The target is an archaeal acylphosphatase: MILCKLIASGRVQGVNYRWFVRRQAVALGIRGYVKNLPDGTVEIVAEAESAEVMQKFKAAIARKAKDWGPLSASGGKGPLSVGQKVGPQVETLQTVHEAENKAPAYSSFEIAR

The starting binder is a nanobody, numbered sequentially along its chain: QVQLQESGGGLVQAGGSLRLSCAASRSGVTIASVNWYRQPPGMQRELVATIFSSGKTKYADSVKGRFTISRDRARNTVYLQMNSLKPEDTGVYYCNAFIKDRSTNTFNSYWGQGTQVTVSS

Computed backbone of the complex, before any changes:
Amino acid sequence: MILCKLIASGRVQGVNYRWFVRRQAVALGIRGYVKNLPDGTVEIVAEAESAEVMQKFKAAIARKAKDWGPLSASGGKGPLSVGQKVGPQVETLQTVHEAENKAPAYSSFEIAR
Amino acid sequence: QVQLQESGGGLVQAGGSLRLSCAASRSGVTIASVNWYRQPPGMQRELVATIFSSGKTKYADSVKGRFTISRDRARNTVYLQMNSLKPEDTGVYYCNAFIKDRSTNTFNSYWGQGTQVTVSS
């Protein structure tokens, strides 16, 4: 298991970014959590079965606003909910810790308080 | 909460050896990695060695073959054996651990206070 702690900066709070991250994690079989931090950034801990899966996840959640689209109703692929007017805009996604574990530390991917 | 305590620093002549210890205040915590950093005088802190929960290790190129990181799970302690020390190895050595906090179910980084290593020529 590959484990990373990531910090997302930009317009990432109050714009349904955590829900979008959870959706991407579930789709890729990522375990861990996503959490808003008091400084306006978002903390993400991700466990993946391989470095390849981890890189796919990082790419998916680091998408620029242009790539996100305004509608989430198009098969759930966009980050915006129906009626949401302002979307996430990730300026940076920094890997702040990496680890290699024999066993998973998480059983699912959750939004943490 | 987990507290980390470094020990084993001191003054040693070039070519000598020291063993640093990093003891955690609690056992049974989920530790993803333990890291040794050093901060040379007037320079930025740099990663020296890592031991993962898998047992895999990594080293900075500048210390490969001279330093060995190891773990004693029973004593909840990580060691850095430093051999063939050079004046360039002088600095404050910090222990860092990436630990799952059971109360919040989140991973957090914990730092020790540091231990001084001085290598004289």
């Amino acid at each position: 298991m590959i484990l990373c702690k990531l910090i997302a900066s930009g317009r990432v709070q109050g714009v349904n970014y955590r829900w979008f991250v959870r959706r991407q994690a579930v789709a890729l079989g990522i375990r861990g959590y996503v959490k808003n931090l008091p400084d306006g950034t978002v903390e993400i801990v991700a466990e993946a079965e391989s470095a390849e899966v981890m890189q796919k996840f990082k790419a998916a959640i680091a998408r620029k606003a242009k790539d996100w689209g305004p509608l989430s109703a198009s098969g759930g692929k966009g980050p915006l909910s129906v009626g949401q007017k302002v979307g996430p805009q990730v300026e940076t996604l920094q890997t702040v810790h990496e680890a290699e574990n024999k066993a998973p530390a998480y059983s699912s991917f959750e939004i943490a308080r | 909460q987990v507290q980390l305590q470094e020990s084993g620093g001191g003054l040693v002549q070039a070519g000598g050896s020291l063993r640093l210890s990093c003891a955690a205040s609690r056992s049974g915590v989920t530790i993803a990695s333990v890291n040794w950093y050093r901060q040379p005088p007037g320079m930025q802190r740099e990663l020296v060695a890592t031991i993962f929960s898998s047992g895999k290790t990594k080293y900075a190129d500048s210390v490969k073959g001279r330093f060995t990181i190891s773990r004693d799970r029973a004593r909840n302690t990580v060691y850095l054996q430093m051999n063939s020390l050079k004046p360039e190895d002088t600095g404050v050595y910090y222990c860092n651990a990436f630990i799952k906090d059971r109360s919040t179910n989140t991973f957090n980084s914990y730092w020790g206070q540091g231990t001084q290593v001085t290598v004289s020529s």

All structures and binding outcomes here are computed predictions, and none has been measured experimentally.

## Trial 1

Problem: With the starting binder as the reference, what do S53P and S54G in CDR2 and F107Y in CDR3 do?

Solution: The variant ranks far lower and cannot be placed reliably on the target. In the reference, S53 and S54 hydrogen-bond to the target's E100 backbone, while F107 lies against target L3, V45, A105 and Y106. Proline and glycine may distort CDR2, and tyrosine's hydroxyl may suit those mostly nonpolar surroundings poorly.

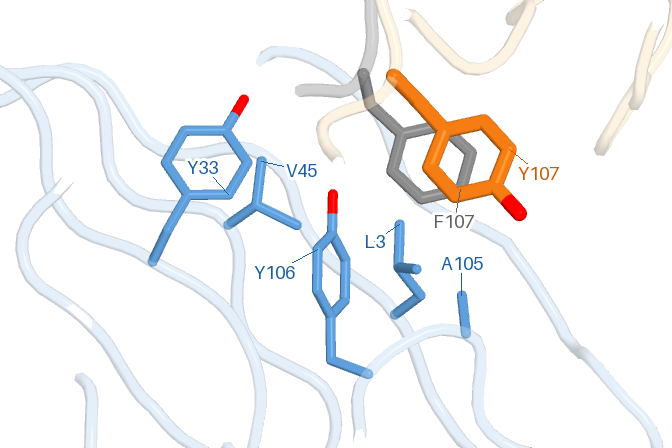
F107Y is overlaid on the reference pose near target L3, Y33, V45 and Y106, with the old side chain gray, the new one orange and target residues blue. Only one of the repeated predictions is pictured each time, with dashes for its possible hydrogen bonds; a bond that most other predictions lack is treated as absent in the text.

## Trial 2

Problem: How does the binder fare with S53E and K56R, both in CDR2?

Solution: It is superior by the score and becomes the reference. S53 hydrogen-bonded to target N101 and the E100 backbone; E53 pairs backbones with E100, rests against N101 and bonds to the K102 backbone. R56 keeps lysine's salt bridge to E100 and adds packing, while binder S54 gains a hydrogen bond there. Both longer side chains plausibly help grip this stretch.

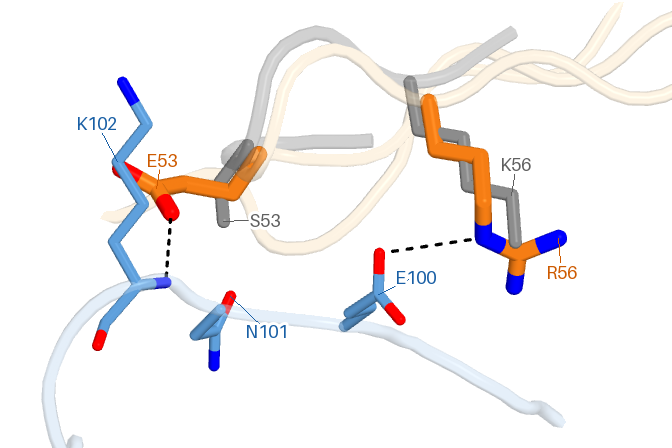
S53E and K56R are shown with target E100, N101 and K102.

## Trial 3

Problem: What follows from E53T in CDR2 with K100R in CDR3?

Solution: The modelled interface deteriorates sharply. T53 only grazes target E100, and binder S54 loses its backbone pairing there. R100 keeps lysine's bond to the target's A105 backbone but leans on A105 instead of Y106. New binder contacts with target V96 and E98 suggest a shift that fails to compensate for the loosened CDR2.

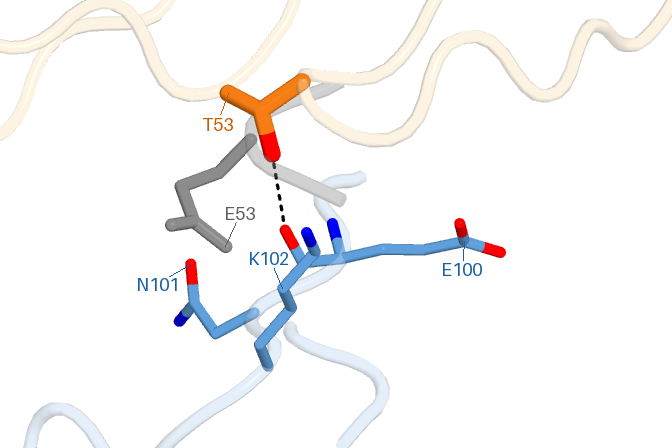
E53T is shown with target E100, N101 and K102.

## Trial 4

Problem: What happens with E53N and K100V at the same positions?

Solution: This pair is predicted to be very damaging, and no dependable pose emerges. Asparagine is shorter than glutamate and may not reach the target's K102 backbone, while valine cannot make lysine's side-chain bond to target A105. Their effects cannot be separated.

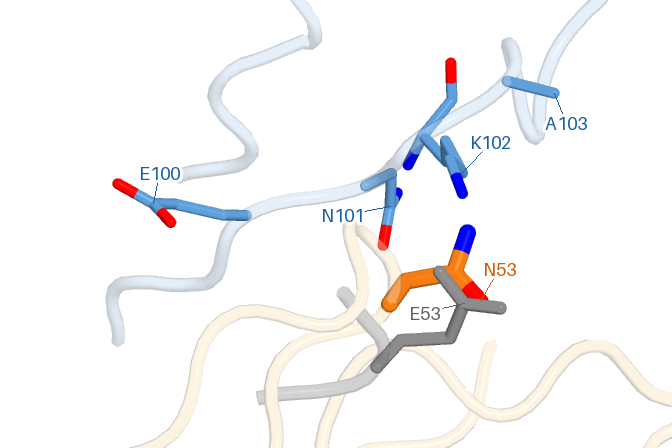
E53N is shown with target E100, N101, K102 and A103.

## Trial 5

Problem: How do F52D in CDR2 and F98E in CDR3 affect the design?

Solution: It ranks far lower, with its placement uncertain. Binder F52 covered target A99 and E100, and F98 covered target L3, K5, H97 and A99. Acids probably pay for shedding water here, and D52 may also repel target E100.

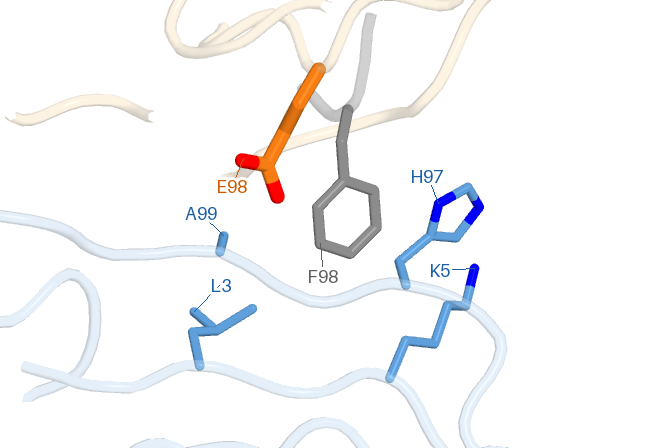
F98E is overlaid on the reference pose near target L3, K5, H97 and A99.

## Trial 6

Problem: What is the effect of E53T and R56S in CDR2 with S109N in CDR3?

Solution: They are predicted to impair binding severely, leaving no trustworthy pose. Serine cannot replace R56's salt bridge to target E100, and threonine lacks E53's reach. Asparagine also enlarges a side chain resting on target H97, with unknown effect.

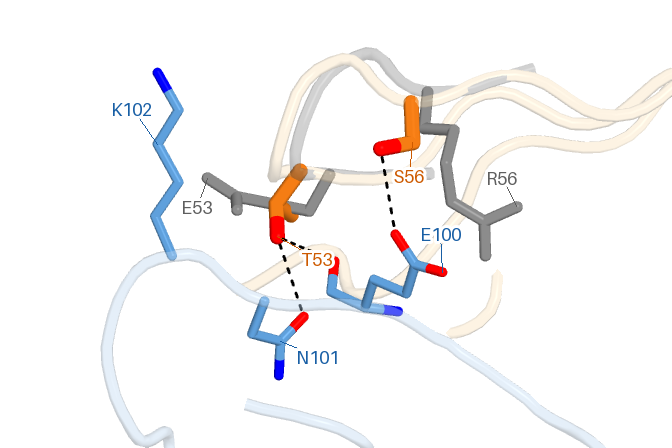
E53T and R56S are shown with target E100, N101 and K102.

## Trial 7

Problem: How do A32L in CDR1, E53S in CDR2 and N105Q in CDR3 compare with the reference?

Solution: The variant is far inferior by the score and finds no settled position. Binder A32 only brushed target A99 to N101, and N105 lay against target Y106. Serine at 53 already docks in the starting binder, so that reversal alone seems unlikely to explain the lost pose.

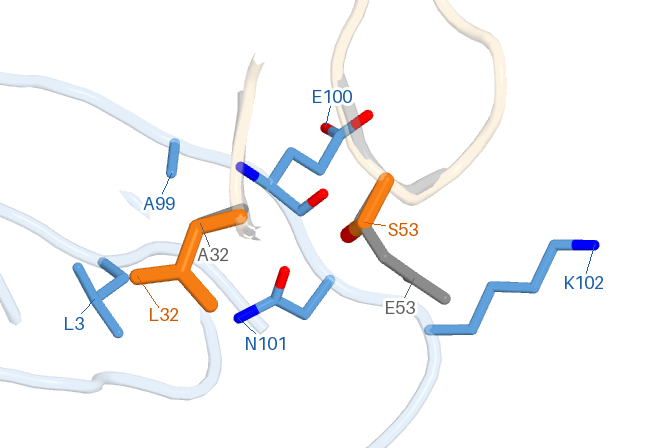
E53S and A32L are overlaid on the reference pose near target L3 and A99 to K102.

## Trial 8

Problem: What do the CDR3 mutations F98L, K100Y and T106S do?

Solution: The design ranks much lower, without a reliable pose. Leucine shrinks the side chain facing target L3 and H97, tyrosine puts a rigid ring where lysine bonded to target A105, and serine removes a methyl group near target Y33. No single cause stands out.

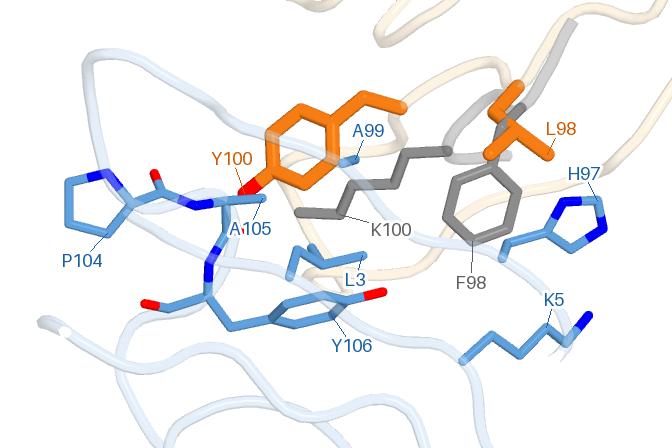
F98L and K100Y are overlaid on the reference pose near target L3, H97, A105 and Y106.

## Trial 9

Problem: What comes of N105P, T106I and N108T, also in CDR3?

Solution: The modelled interface deteriorates greatly, and docking is uncertain. Binder N105 hydrogen-bonded through its backbone to target Y106, T106 touched target Y33, and N108 skimmed target K5. Proline lacks a backbone NH and restricts the loop, which could disturb all these contacts.

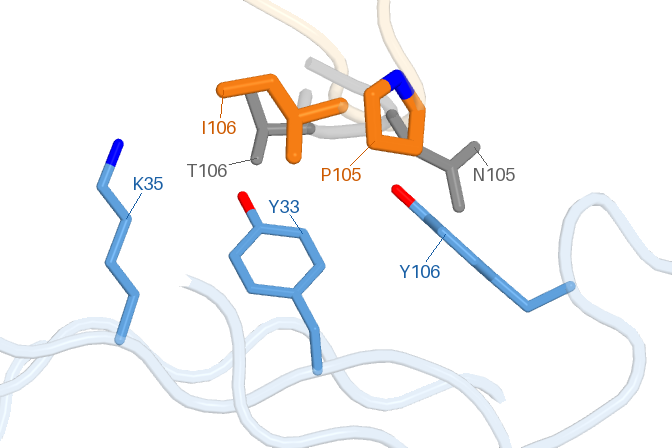
T106I and N105P are overlaid on the reference pose near target Y33, K35 and Y106.

## Trial 10

Problem: What if E53T and R56S are paired with R102S in CDR3?

Solution: The combination is predicted to be highly damaging. T53 has only faint contact with target E100 and N101, and S56 offers E100 a hydrogen bond in place of a salt bridge. Binder residue 102 makes no lasting target contact before or after, so the CDR2 losses are the likelier cause.

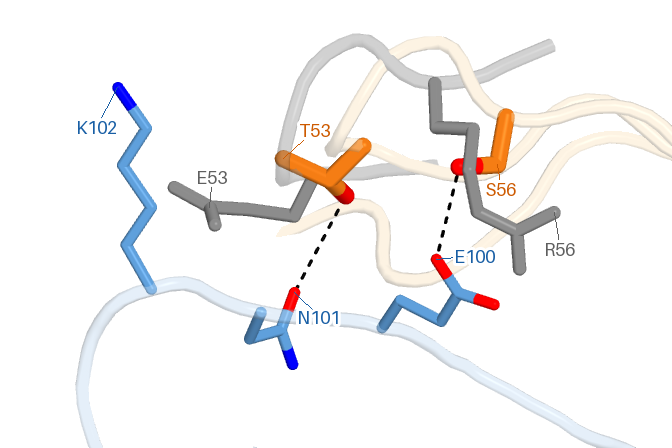
E53T and R56S are shown with target E100, N101 and K102.

## Trial 11

Problem: How does the binder respond to F98D, N105G and S109D in CDR3?

Solution: It ranks far lower and lacks a credible pose. Binder F98 and S109 both lay against target H97, and acids at both sites may repel each other while sacrificing nonpolar contact. Glycine removes the side chain that met target Y106.

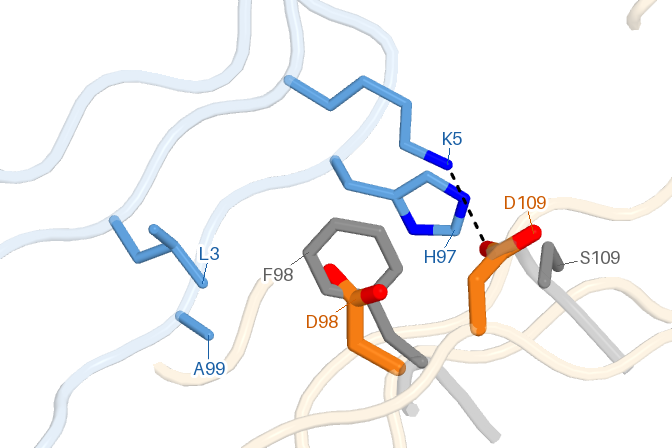
F98D and S109D are shown with target L3, K5, H97 and A99.

## Trial 12

Problem: What do E53Q and R56N in CDR2 do alongside N105F in CDR3?

Solution: The variant is inferior by the score. Q53 merely brushes target E100 to K102 despite matching glutamate's length, hinting that charge matters. N56 hydrogen-bonds to E100 but cannot form a salt bridge. F105 keeps the backbone bond to target Y106 but loses asparagine's packing.

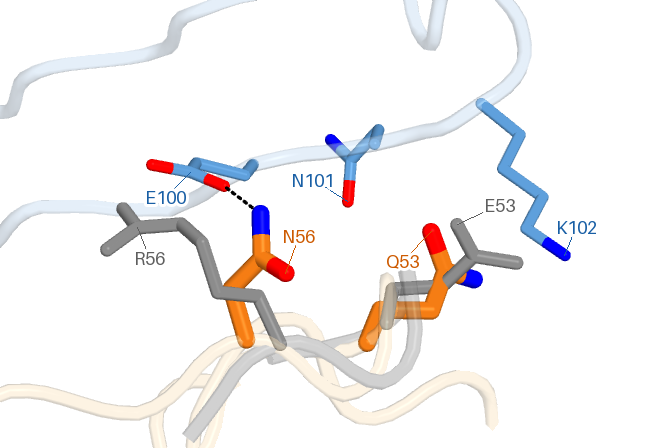
E53Q and R56N are shown with target E100, N101 and K102.

## Trial 13

Problem: What is the result of F52Y in CDR2 with F98L in CDR3?

Solution: The pair is predicted to be advantageous and joins the reference. Y52 covers target A99 and E100 as phenylalanine did, while L98 keeps target H97 but gives up L3, K5 and A99. These contacts do not explain the gain. The result does suggest that F98L alone was not the trouble in trial 8.

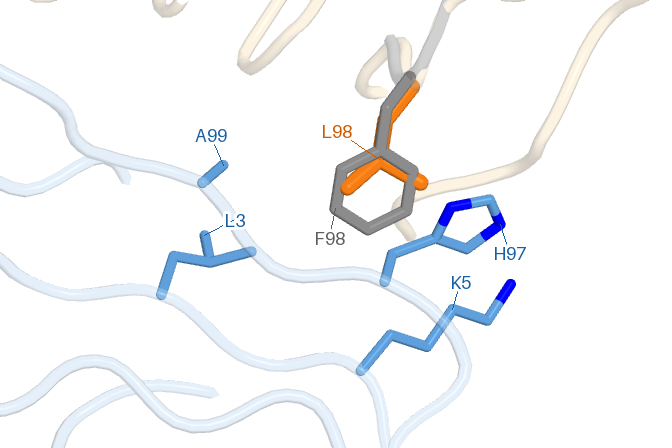
F98L is shown with target L3, K5, H97 and A99.

## Trial 14

Problem: How does the design fare with A32F in CDR1 plus N96M and K100V in CDR3?

Solution: The modelled interface improves, and all three mutations carry forward. F32 reaches target L3, N101 and A105, plausibly filling space that alanine left empty. V100 keeps target Y106 but loses the bond to A105, and M96 drops a faint contact with target H97. Binder E53 gains a bond to the target's A103 backbone, while F107 loses A105 and Y106. K100V, also present in trial 4, is therefore acceptable in this company.

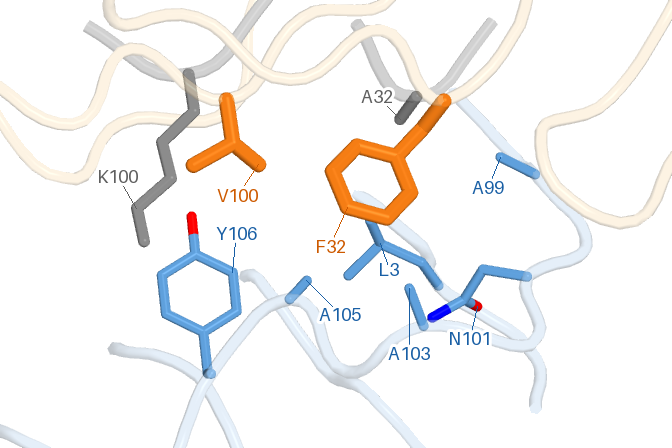
A32F and K100V are shown with target L3, N101, A105 and Y106.

## Trial 15

Problem: What follows from F32E in CDR1, S54K in CDR2 and V100D in CDR3?

Solution: They are predicted to impair binding greatly, and the pose becomes unreliable. Acids replace nonpolar side chains facing target L3, A105 and Y106, probably a poor match. Lysine may also crowd the site where the small S54 bonded to target E100.

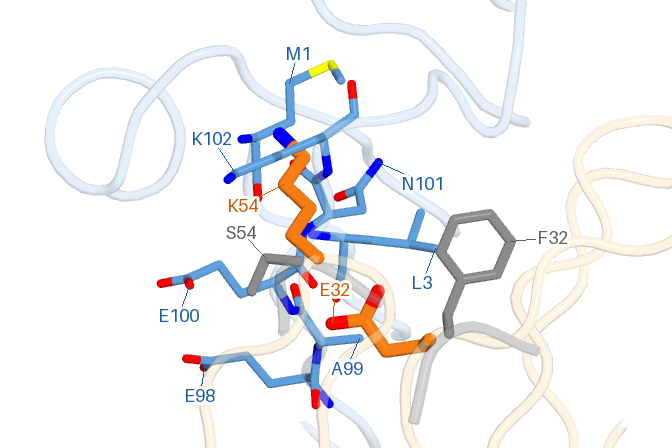
F32E and S54K are overlaid on the reference pose near target L3 and E98 to K102.

## Trial 16

Problem: What happens when Y52F, R56K and L98F restore the starting residues at those positions?

Solution: The design ranks much lower. F52 only skims target E100, K56 makes no steady contact, and binder E53 loses its backbone pairing with E100 and its hold on target A103. F98 adds target A99 to H97, apparently too little to offset CDR2's losses. Lysine formed a salt bridge in the starting binder, so its behavior seems to depend on context.

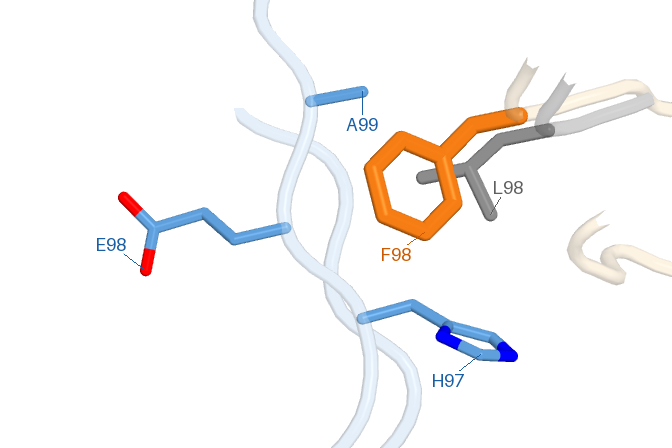
L98F is shown with target H97, E98 and A99.

## Trial 17

Problem: What do Y52H and E53R in CDR2 do together with F107N in CDR3?

Solution: The variant is far inferior by the score and cannot be docked with confidence. Asparagine removes the ring nestled against target L3, C4, K5, V45 and H97. Arginine reverses the charge beside the target's K102 and A103 backbone, and histidine offers less surface to target A99. Any of these could contribute.

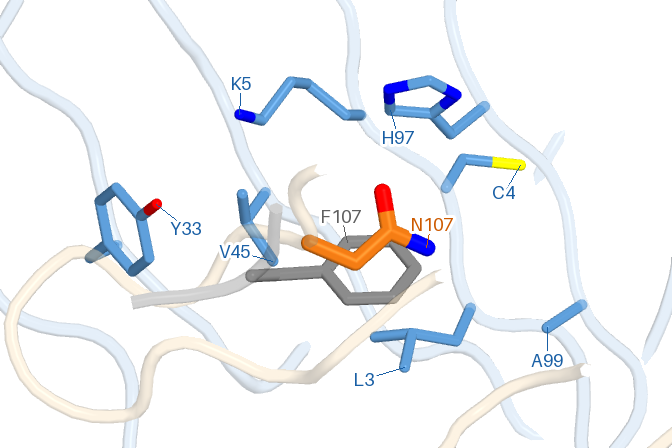
F107N is overlaid on the reference pose near target L3, C4, K5, V45 and H97.

## Trial 18

Problem: How do S54E in CDR2 and V100Y in CDR3 affect the design?

Solution: The modelled interface deteriorates markedly, with no convincing pose. Glutamate puts a negative charge where serine bonded to the acidic target E100. Tyrosine may be too bulky beside target Y106, consistent with trial 8, though neither trial isolates it.

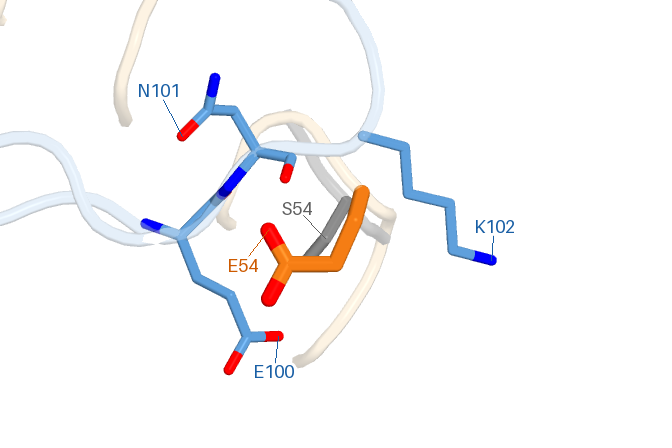
S54E is overlaid on the reference pose near target E100, N101 and K102.

## What the target wants

The best design comes from trial 14 and carries A32F, F52Y, S53E, K56R, N96M, F98L and K100V. It ranks far above the start, and its interface is predicted with confidence.

Its sequence is: QVQLQESGGGLVQAGGSLRLSCAASRSGVTIFSVNWYRQPPGMQRELVATIYESGRTKYADSVKGRFTISRDRARNTVYLQMNSLKPEDTGVYYCMALIVDRSTNTFNSYWGQGTQVTVSS

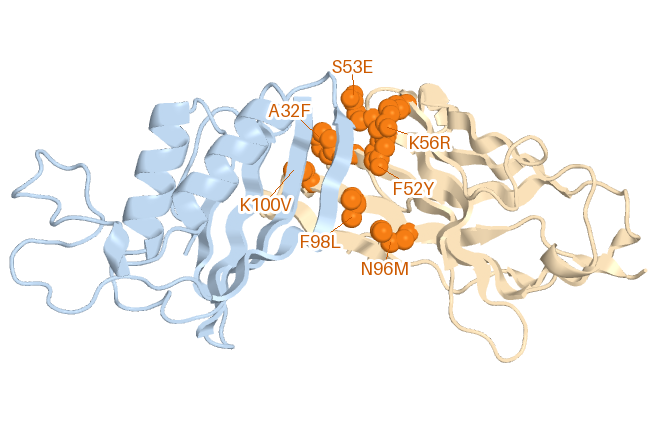
The final complex shows the target in pale blue, the binder in pale orange and side chains that differ from the start as orange spheres.

The predictions favor a CDR2 that grips the target's A99 to A103 stretch, where a strand runs into a loop. That means an aromatic residue at binder position 52, glutamate at 53 bonding to target backbone, a small serine at 54, and arginine at 56 forming a salt bridge with target E100.

Elsewhere they favor nonpolar side chains on the binder: F32 against target L3 and A105, L98 against target H97, V100 against target Y106, and F107 against target L3, C4, K5 and V45. Backbone hydrogen bonds from binder N105 to target Y106, and from F107 to target K5 and Y33, help hold CDR3 in place.

The predictions disfavor acids at binder positions 32, 52, 54, 98 and 100, replacements for E53 or F107, short side chains at 56, tyrosine at 100, and proline or glycine in the contacting loops. Since every trial combines mutations, each individual preference remains an inference.